A review of nanobody mutants against a Flavobacteriaceae sorting-domain protein

The target was the secretion system C-terminal sorting domain-containing protein from Flavobacteriaceae.

Target sequence, possibly a single domain of the protein: MKKIYILFLMTFCLLVSAQEKVVNLPMQNSNIPQIADFKLYPNPVADRTVYITTKENKAKDIVVYNIFGEVVLKQRLIAKQLNISKLIPGMYLMQVTENKKTVTRKLVVK

Starting nanobody, numbered sequentially and not by an antibody scheme: QVQLVETGGGLVQPGGSLRLSCTASGFDFGNSILTWYRQAPGKQRELVAVIFPGLGFTNYTDSVRGRFTISRDNTKNMVYLQMNSLKPEDTAVYYCNVRGNSSWGQGTQVTVSS

Predicted complex (target, then binder):
Amino acid sequence: MKKIYILFLMTFCLLVSAQEKVVNLPMQNSNIPQIADFKLYPNPVADRTVYITTKENKAKDIVVYNIFGEVVLKQRLIAKQLNISKLIPGMYLMQVTENKKTVTRKLVVK
Amino acid sequence: QVQLVETGGGLVQPGGSLRLSCTASGFDFGNSILTWYRQAPGKQRELVAVIFPGLGFTNYTDSVRGRFTISRDNTKNMVYLQMNSLKPEDTAVYYCNVRGNSSWGQGTQVTVSS
Repeated sequence: MKKIYILFLMTFCLLVSAQEKVVNLPMQNSNIPQIADFKLYPNPVADRTVYITTKENKAKDIVVYNIFGEVVLKQRLIAKQLNISKLIPGMYLMQVTENKKTVTRKLVVK
Repeated sequence: QVQLVETGGGLVQPGGSLRLSCTASGFDFGNSILTWYRQAPGKQRELVAVIFPGLGFTNYTDSVRGRFTISRDNTKNMVYLQMNSLKPEDTAVYYCNVRGNSSWGQGTQVTVSS
């Protein structure tokens, strides 16, 4: 009878240790924010209008920065067409957020 | 709440080098634009360097281009400024920041003197 309790206690300790390993695995949520089928075109752009499309094509928060990181355009975009007529020729960095996922792309305005 | 702690400043001779570090917390570091600014006595704070997320695009004010290098470590939430070929006109308090944040840390003093 005592040997059965010892074996049961040893087995229980092993099960607890296995659970601790499983419980202590930090779920590194590898939510690298990516937006499926993201397209920004034309790039370079000459006509002061760009198109932003994604697989989901939901509303997007658009922020455009100059090369010093200053905001030069900020817009919530429901359609796929973005008016960039405010932007002078040059290089910019566009940050697009859709459904809590964010991407950054280079934008070249001719 | 955004917290920014600058370290690595000191006294250095002209032509010398320093590496500044900034420990950051309280925001989505990996998707943020990070900056270094400096403020010399009696002058306005000026942008020195910027680093973007993703592709890691960098830019610099003209007076430091080719001498200073901004970098980031997203695993440690740190931004760095490597300063080479230091000149007396680089003497300032240096601040890191994140774009969109209006609060500043204590900064770190850099003094370039013969």

All the structures and binding effects described here came from computation, and none was measured.

The first mutant changed Arg99 to Phe in the nanobody's CDR3, and predicted affinity fell relative to the starting design, which served as the baseline. Arg99 had rested against the target's Gly69 and made hydrogen bonds to the backbone of Phe68 and Gly69, both in a target loop. The mutant could not be placed on the target with confidence. A phenyl ring has no hydrogen-bond donors, so the likely cost was leaving that loop backbone without its partner.

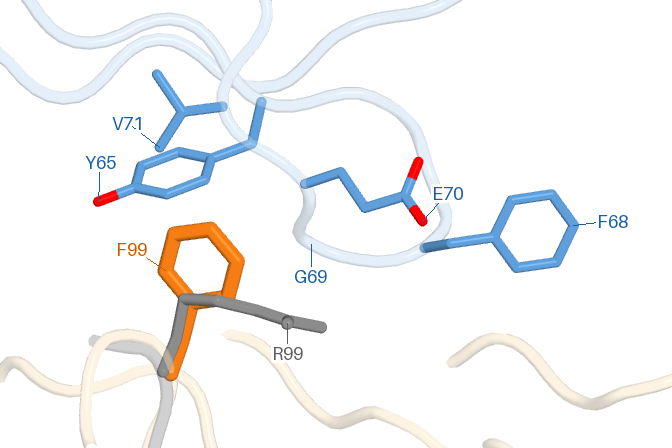
Arg99 to Phe is overlaid on the baseline pose near target residues Tyr65, Phe68, Gly69 and Glu70, with the old side chain in gray, the new one in orange and the target in blue. These views use one predicted model apiece and draw its polar contacts as dashes; the text goes by what most predictions agree on, which may be fewer bonds.

Asn59 to Tyr, in CDR2, also lowered predicted affinity. Asn59 had worked on the same target loop, hydrogen bonding to the backbone of Ile67 while lying against Ile67 and Phe68. No reliable pose emerged with tyrosine. Its hydroxyl sits much farther from the main chain than the asparagine amide does, and probably could not reach the same backbone group without the ring crowding the loop.

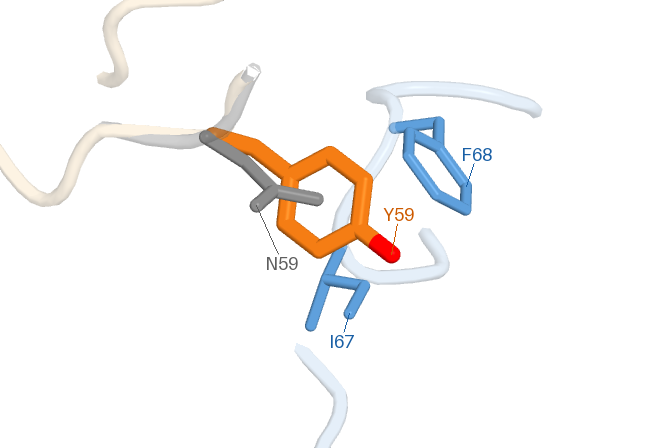
Asn59 to Tyr is overlaid on the baseline pose beside the target's Ile67 and Phe68.

With Phe57 to Met, also in CDR2, predicted affinity fell. The phenylalanine had covered a hydrophobic patch formed by the target's Ile67 and the strand residues Met91 and Leu93. Methionine is nonpolar too, but it is flexible and lacks a broad, flat face. The mutant's binding mode was uncertain, and the result suggested that hydrophobicity alone was not enough for this patch.

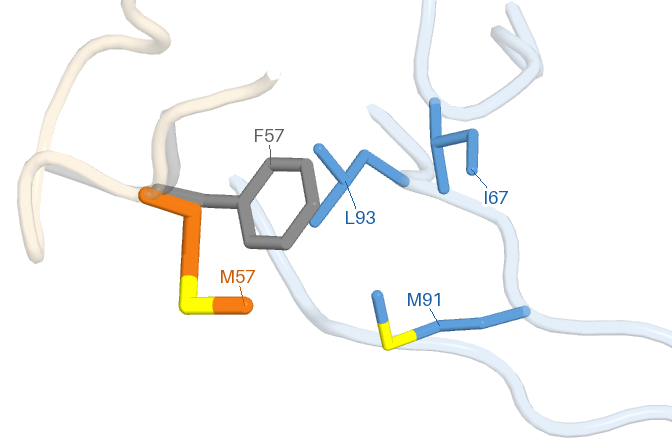
Phe57 to Met is overlaid on the baseline pose with the target's Ile67, Met91 and Leu93.

The next mutant combined Asn31 to His in CDR1 with Phe52 to Leu in CDR2, and its predicted affinity was lower than the baseline's. Asn31 had used its backbone to hydrogen bond with the target's Gln95, while Phe52 had sat against the target's Tyr65, Ile67, Gly69 and Leu93. The pair left no dependable pose. Leucine may have underfilled the space of the ring, or histidine may have disturbed CDR1, but the two effects could not be separated.

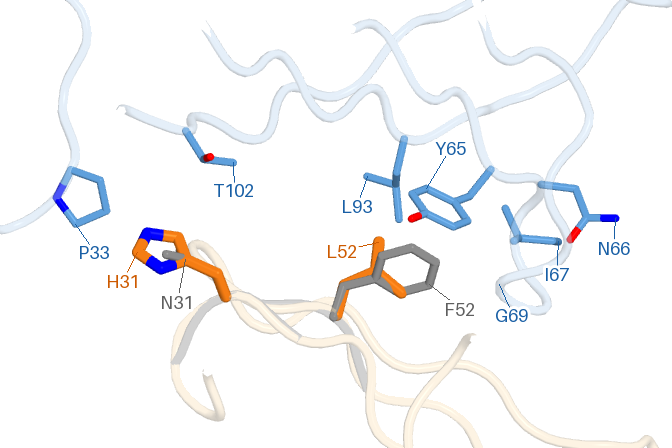
Asn31 to His and Phe52 to Leu are overlaid on the baseline pose, with target residues including Tyr65, Ile67, Gly69, Leu93 and Thr102.

Changing the nanobody's Ser102 to Asp, in CDR3, raised predicted affinity, and this mutant became the baseline. Neither serine nor aspartate kept a steady contact with the target, although the nanobody's pose shifted. The contacts therefore did not explain the gain. An indirect effect on the shape of CDR3 was possible, as was a longer-range attraction to this lysine-rich target.

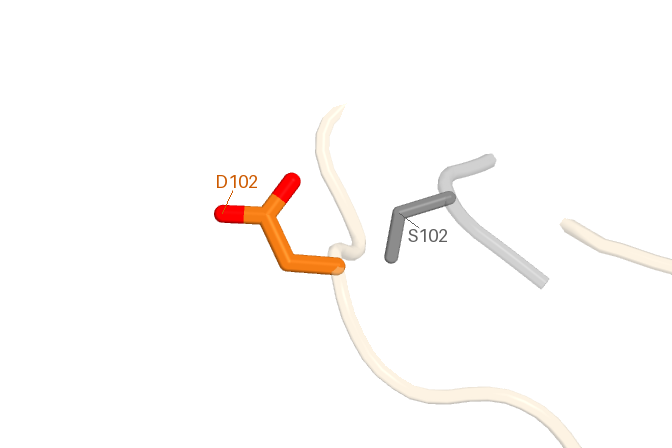
Ser102 to Asp is shown with no target residue close enough to be drawn.

On the new baseline, Phe57 to Trp sent predicted affinity sharply down. Tryptophan retained an aromatic face to offer the target's Ile67, Met91 and Leu93, yet no trustworthy complex was found. The fused ring system may have been too large for the place phenylalanine occupied. Taken with the methionine mutant, this pointed to a patch that was selective about shape.

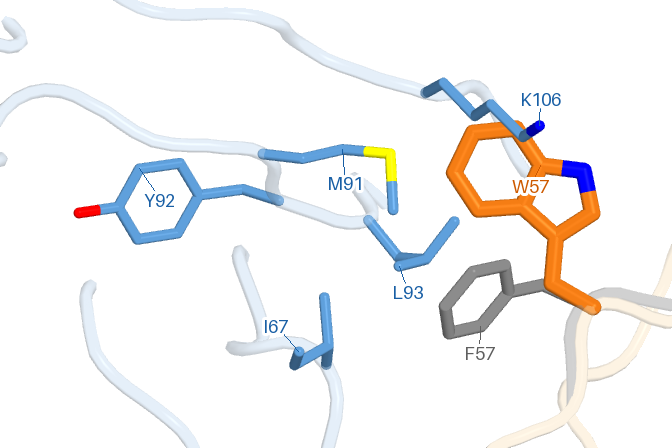
Phe57 to Trp is overlaid on the baseline pose among the target's Ile67, Met91, Tyr92, Leu93 and Lys106.

A large fall in predicted affinity also followed Phe57 to His, and the pose was again unresolved. Histidine is flat like phenylalanine, but smaller and much more polar. Setting its ring nitrogens against the target's Ile67, Met91 and Leu93 would take them out of water without supplying side-chain partners for hydrogen bonds. The position seemed to need a ring that was both nonpolar and of the original size.

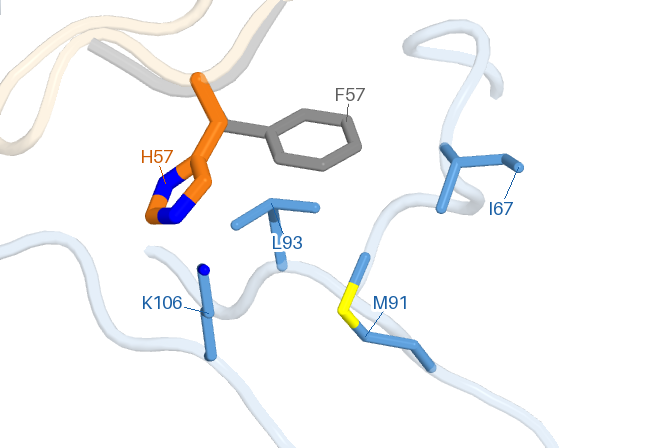
Phe57 to His is overlaid on the baseline pose next to the target's Ile67, Met91, Leu93 and Lys106.

Leu55 to His and Thr58 to Ser were made together in CDR2. Predicted affinity rose, and both mutations were carried into the baseline. Leu55 had been leaning on the target's Arg105, whereas His55 had no lasting target contact, and position 58 had none with either threonine or serine. The design thus improved while giving up a contact, so the contacts offered no explanation. The pose moved, perhaps because CDR2 settled differently, but neither mutation could be credited alone.

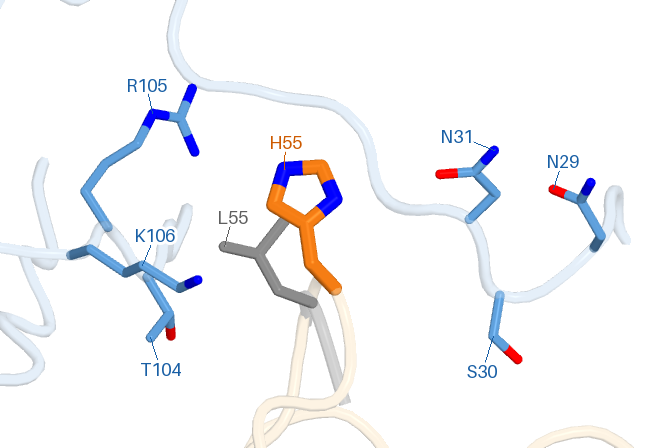
Leu55 to His is shown with nearby target residues including Thr104, Arg105 and Lys106.

Predicted affinity dropped steeply when Phe52 was changed to Asp. In this baseline the CDR2 ring lay against the target's Tyr65, Gly69 and Leu93, and without it the nanobody had no well-defined position. Aspartate removed most of the side chain's nonpolar surface and brought a charge to a largely hydrophobic site. Either could have been costly, and this single mutation showed that position 52 mattered in its own right.

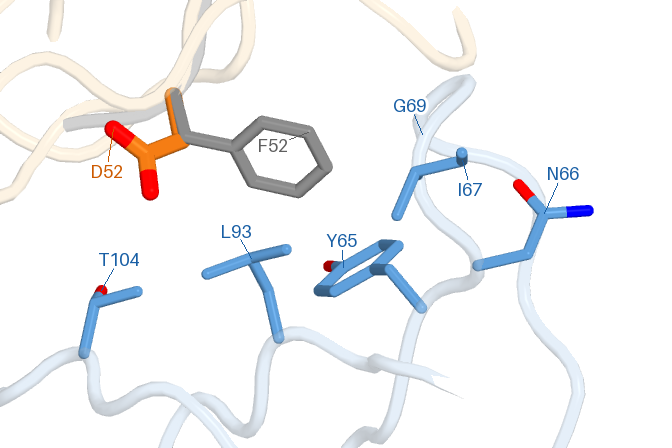
Phe52 to Asp is overlaid on the baseline pose with target residues including Tyr65, Gly69 and Leu93.

Asn31 to Lys, in CDR1, caused a large fall in predicted affinity. Besides its backbone hydrogen bond to the target's Gln95, Asn31 had by now been resting on the target's Thr102. The mutant adopted a shifted pose in which Lys31 only grazed Gln95. Lysine has the same backbone groups as asparagine, so the side chain presumably acted indirectly, its length or charge keeping CDR1 from sitting close to the target's strands.

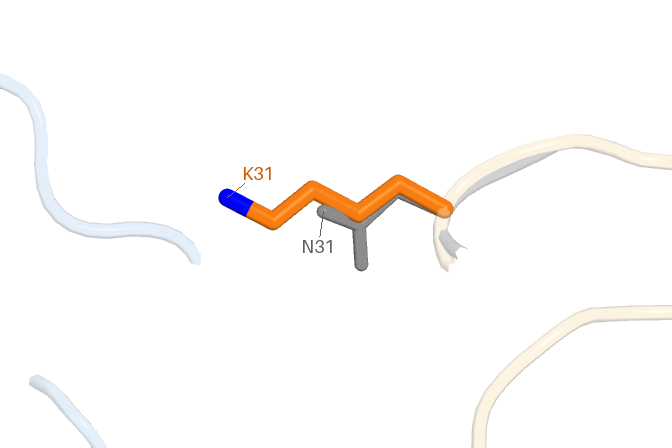
Asn31 to Lys is shown with the earlier nanobody laid onto the new pose and no target residue near enough to be drawn.

Pairing Asn31 to Gly with Phe52 to Leu left predicted affinity far below the baseline. No convincing pose remained in which to follow the contacts of position 31 with the target's Gln95 and Thr102, or of position 52 with Tyr65, Gly69 and Leu93. Glycine could have loosened CDR1, and leucine could have covered less surface than the ring. Both mutants containing Leu52 had lost ground, but each also changed Asn31, so leucine could not be singled out.

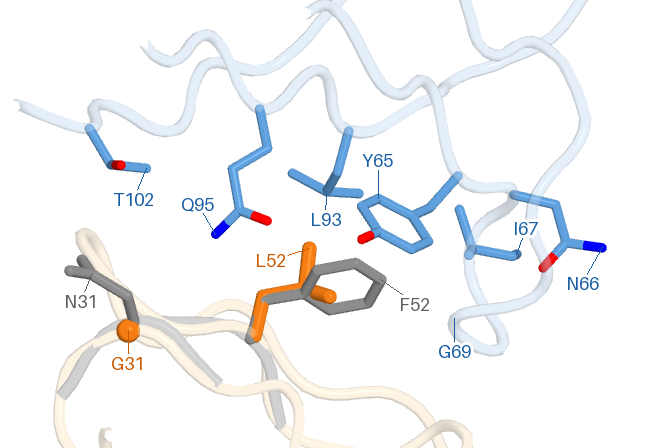
Asn31 to Gly and Phe52 to Leu are overlaid on the baseline pose, with target residues including Tyr65, Gly69, Leu93, Gln95 and Thr102.

His55 to Val, in CDR2, brought a rise in predicted affinity and gave a new baseline that also kept Ser58 and Asp102. Where histidine had found no steady partner, valine nestled against the target's strand residues Thr104 and Arg105, and the pose adjusted. Its short, branched side chain plausibly suited the threonine methyl group and the aliphatic stem of the arginine. The original leucine had also reached Arg105, so compact fit may have mattered as well as hydrophobicity, although leucine and valine were never compared directly.

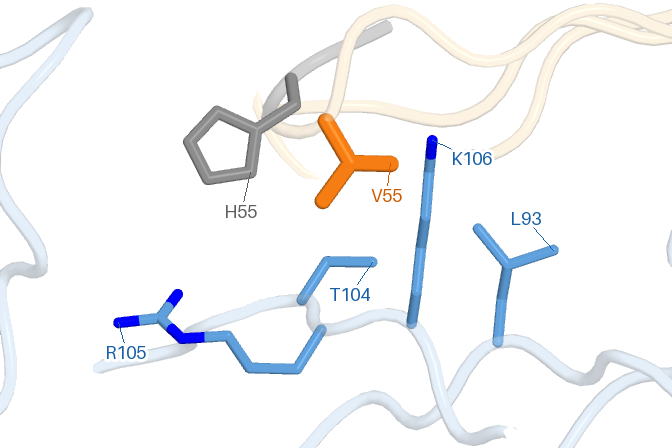
His55 to Val is shown beside the target's Leu93, Thr104, Arg105 and Lys106.

Leu34 to Met in CDR1, combined with Gly56 to Asp in CDR2, left predicted affinity about level, and the baseline was kept. Position 34 made no steady target contact with either residue. Gly56 had made none either, while Asp56 just brushed the target's Lys106. In the shifted pose, the backbone of the nanobody's Pro53 gained a hydrogen bond to the target's Thr104, but these additions brought no net benefit.

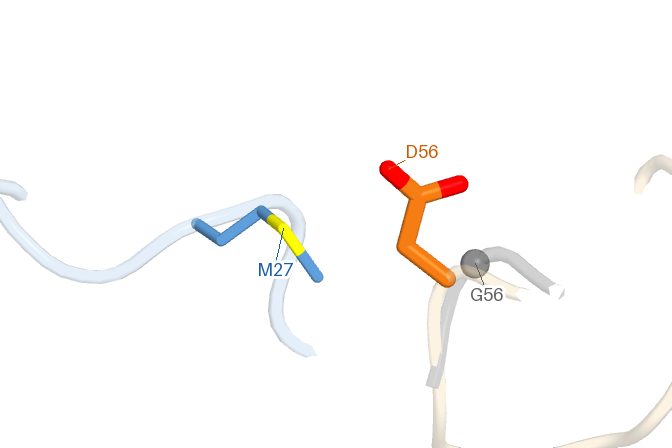
Gly56 to Asp is shown with the target's Met27.

Phe57 to Leu and Asn59 to Leu were then combined in CDR2, and predicted affinity fell a long way. Phe57 had been touching the target's Lys106 as well as Ile67, Met91 and Leu93, and Asn59 still held its hydrogen bond to the Ile67 backbone. The mutant could not be docked reliably. Leucine offered no flat ring at 57 and no side-chain hydrogen bond at 59. Both losses agreed with the earlier single mutants, though their shares here were unknown.

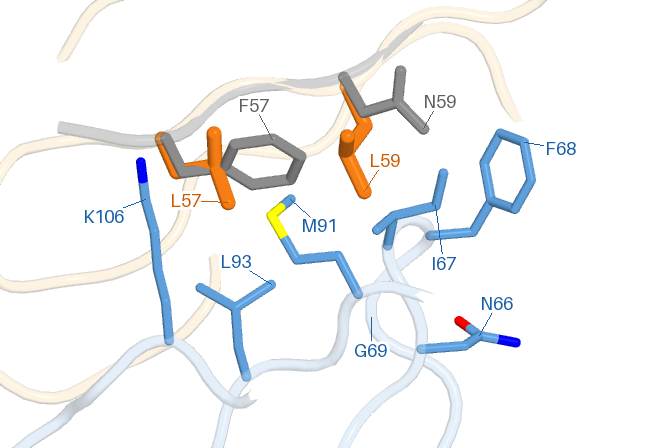
Phe57 to Leu and Asn59 to Leu are overlaid on the baseline pose, with target residues including Ile67, Phe68, Met91, Leu93 and Lys106.

Gly56 to Asp on its own made essentially no difference to predicted affinity and was not adopted. The pose shift, the glancing contact with the target's Lys106 and the hydrogen bond from the nanobody's Pro53 backbone to the target's Thr104 all reappeared. These features therefore came with the aspartate, and Leu34 to Met had apparently been neutral. Charges that barely meet often contribute little, and the new hydrogen bond may have been offset by the cost of replacing a flexible glycine.

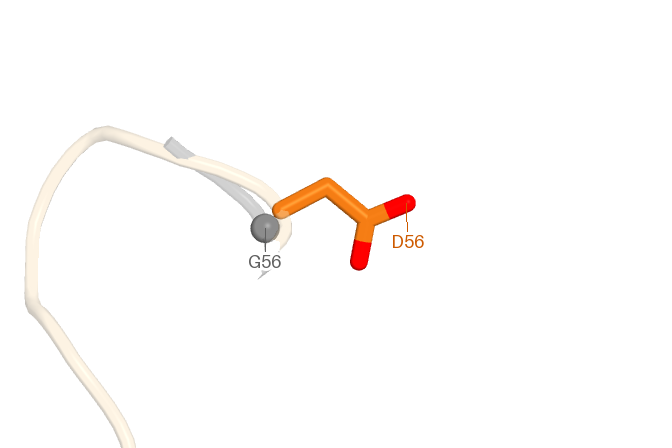
Gly56 to Asp is shown with the earlier nanobody laid onto the new pose and no target residue within drawing range.

For Phe52 to Trp together with Asn59 to Thr, both in CDR2, the fall in predicted affinity was large, and the binding mode became uncertain. Tryptophan may have been too bulky for the site that Phe52 filled beside the target's Tyr65, Gly69 and Leu93. Threonine can form hydrogen bonds, but it is shorter than asparagine and may not have reached the target's Ile67 backbone. Either mutation could have accounted for the result.

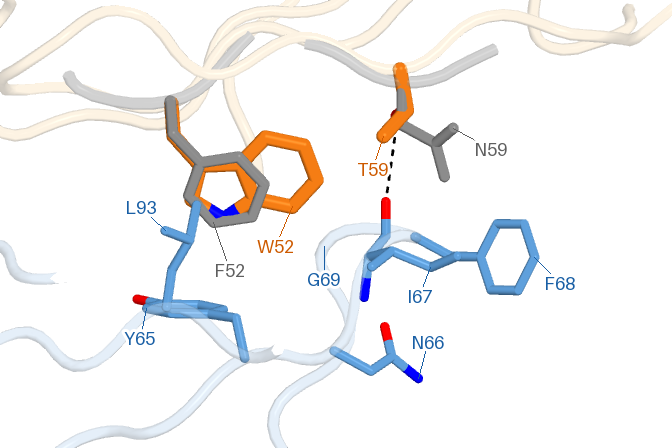
Phe52 to Trp and Asn59 to Thr are shown with target residues including Tyr65, Ile67, Phe68, Gly69 and Leu93.

Arg99 to Phe was tried again on the current baseline, where predicted affinity fell heavily. The arginine had kept its hydrogen bonds to the backbone of the target's Phe68 and Gly69 through the intervening changes, and its replacement once more left no credible pose. The gains made elsewhere had evidently not made this CDR3 anchor dispensable.

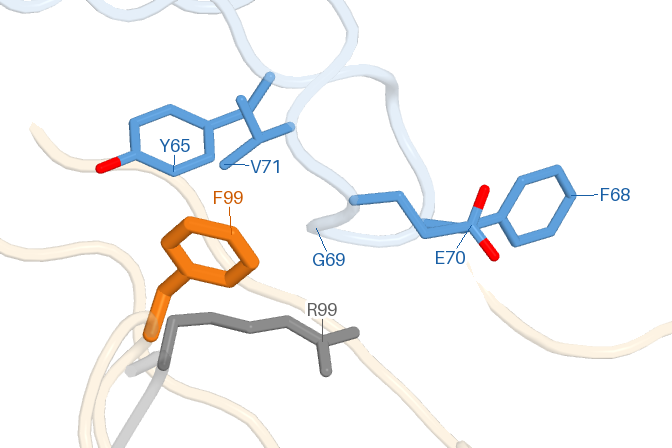
Arg99 to Phe is shown near the target's Tyr65, Phe68, Gly69, Glu70 and Val71.

Predicted affinity held roughly steady with Gly30 to Asp in CDR1, so the baseline stood. Gly30 had no regular target contact, and in a shifted pose the aspartate made only a marginal one with the target's Ile32. A carboxylate has little to gain from an isoleucine, and the position appeared peripheral enough to tolerate the charge.

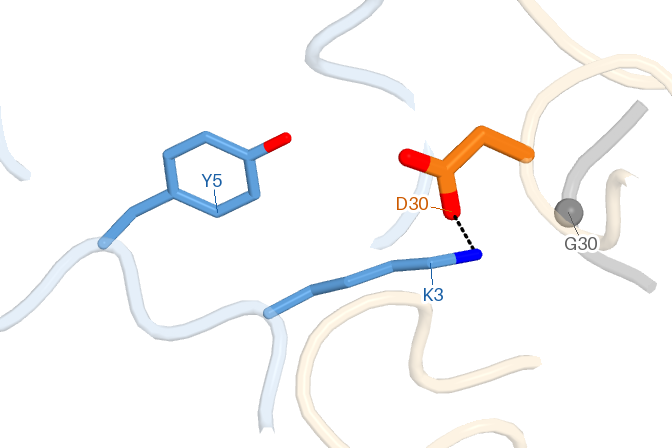
Gly30 to Asp is shown with the target's Lys3 and Tyr5.

Ile33 to Leu in CDR1, along with Phe52 to Tyr in CDR2, reduced predicted affinity greatly and gave no secure pose. Both original residues had pressed against the target's Tyr65, with Phe52 also meeting Gly69 and Leu93. The mutations were chemically modest, one moving a branch point and the other adding a hydroxyl. That suggested a closely fitted surface around Tyr65, without revealing which change was responsible.

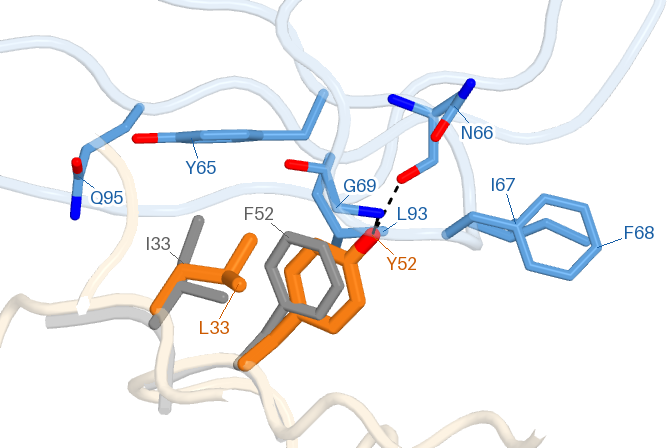
Ile33 to Leu and Phe52 to Tyr are shown with target residues including Tyr65, Gly69, Leu93 and Gln95.

The best design overall was the baseline established by His55 to Val. It differed from the start by Leu55 to Val, Thr58 to Ser and Ser102 to Asp. Its predicted affinity was far above that of the starting nanobody, and its interface was modelled with confidence.

Final nanobody sequence: QVQLVETGGGLVQPGGSLRLSCTASGFDFGNSILTWYRQAPGKQRELVAVIFPGVGFSNYTDSVRGRFTISRDNTKNMVYLQMNSLKPEDTAVYYCNVRGNDSWGQGTQVTVSS

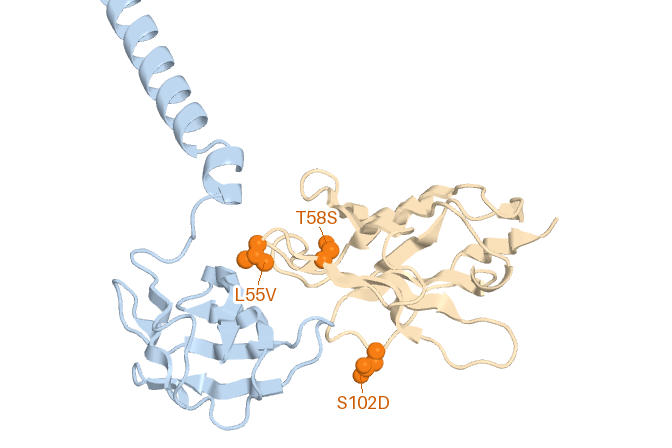
The whole final complex is shown with the target in pale blue, the nanobody in pale orange and the side chains that differ from the start as orange spheres.

The predictions favored a binder that held the target's loop from Ile67 to Gly69 with well-placed polar side chains and covered the neighboring strands with closely fitting nonpolar ones. On the nanobody, that meant Arg99 and Asn59 to hydrogen bond with the loop backbone, Phe52 against the target's Tyr65, Gly69 and Leu93, and Phe57 over its Ile67, Met91 and Leu93. Asn31 was preferred beside the target's Gln95 and Thr102. Ile33 supported the contact with Tyr65 but was never changed alone, and the nanobody's Leu47 and Val50 lay against the target's Phe68 without being tested.

The gains came outside that core. The predictions favored a compact valine at 55 against the target's Thr104 and Arg105, and aspartate at 102 for reasons the contacts did not reveal, while Ser58 was carried along without separate evidence. Aspartate at 30 or 56 offered no advantage. The changes to avoid, on these predictions, were aromatic rings in place of the hydrogen-bonding side chains at 59 and 99, aspartate at 52, lysine at 31, and a more flexible, larger or more polar substitute for Phe57.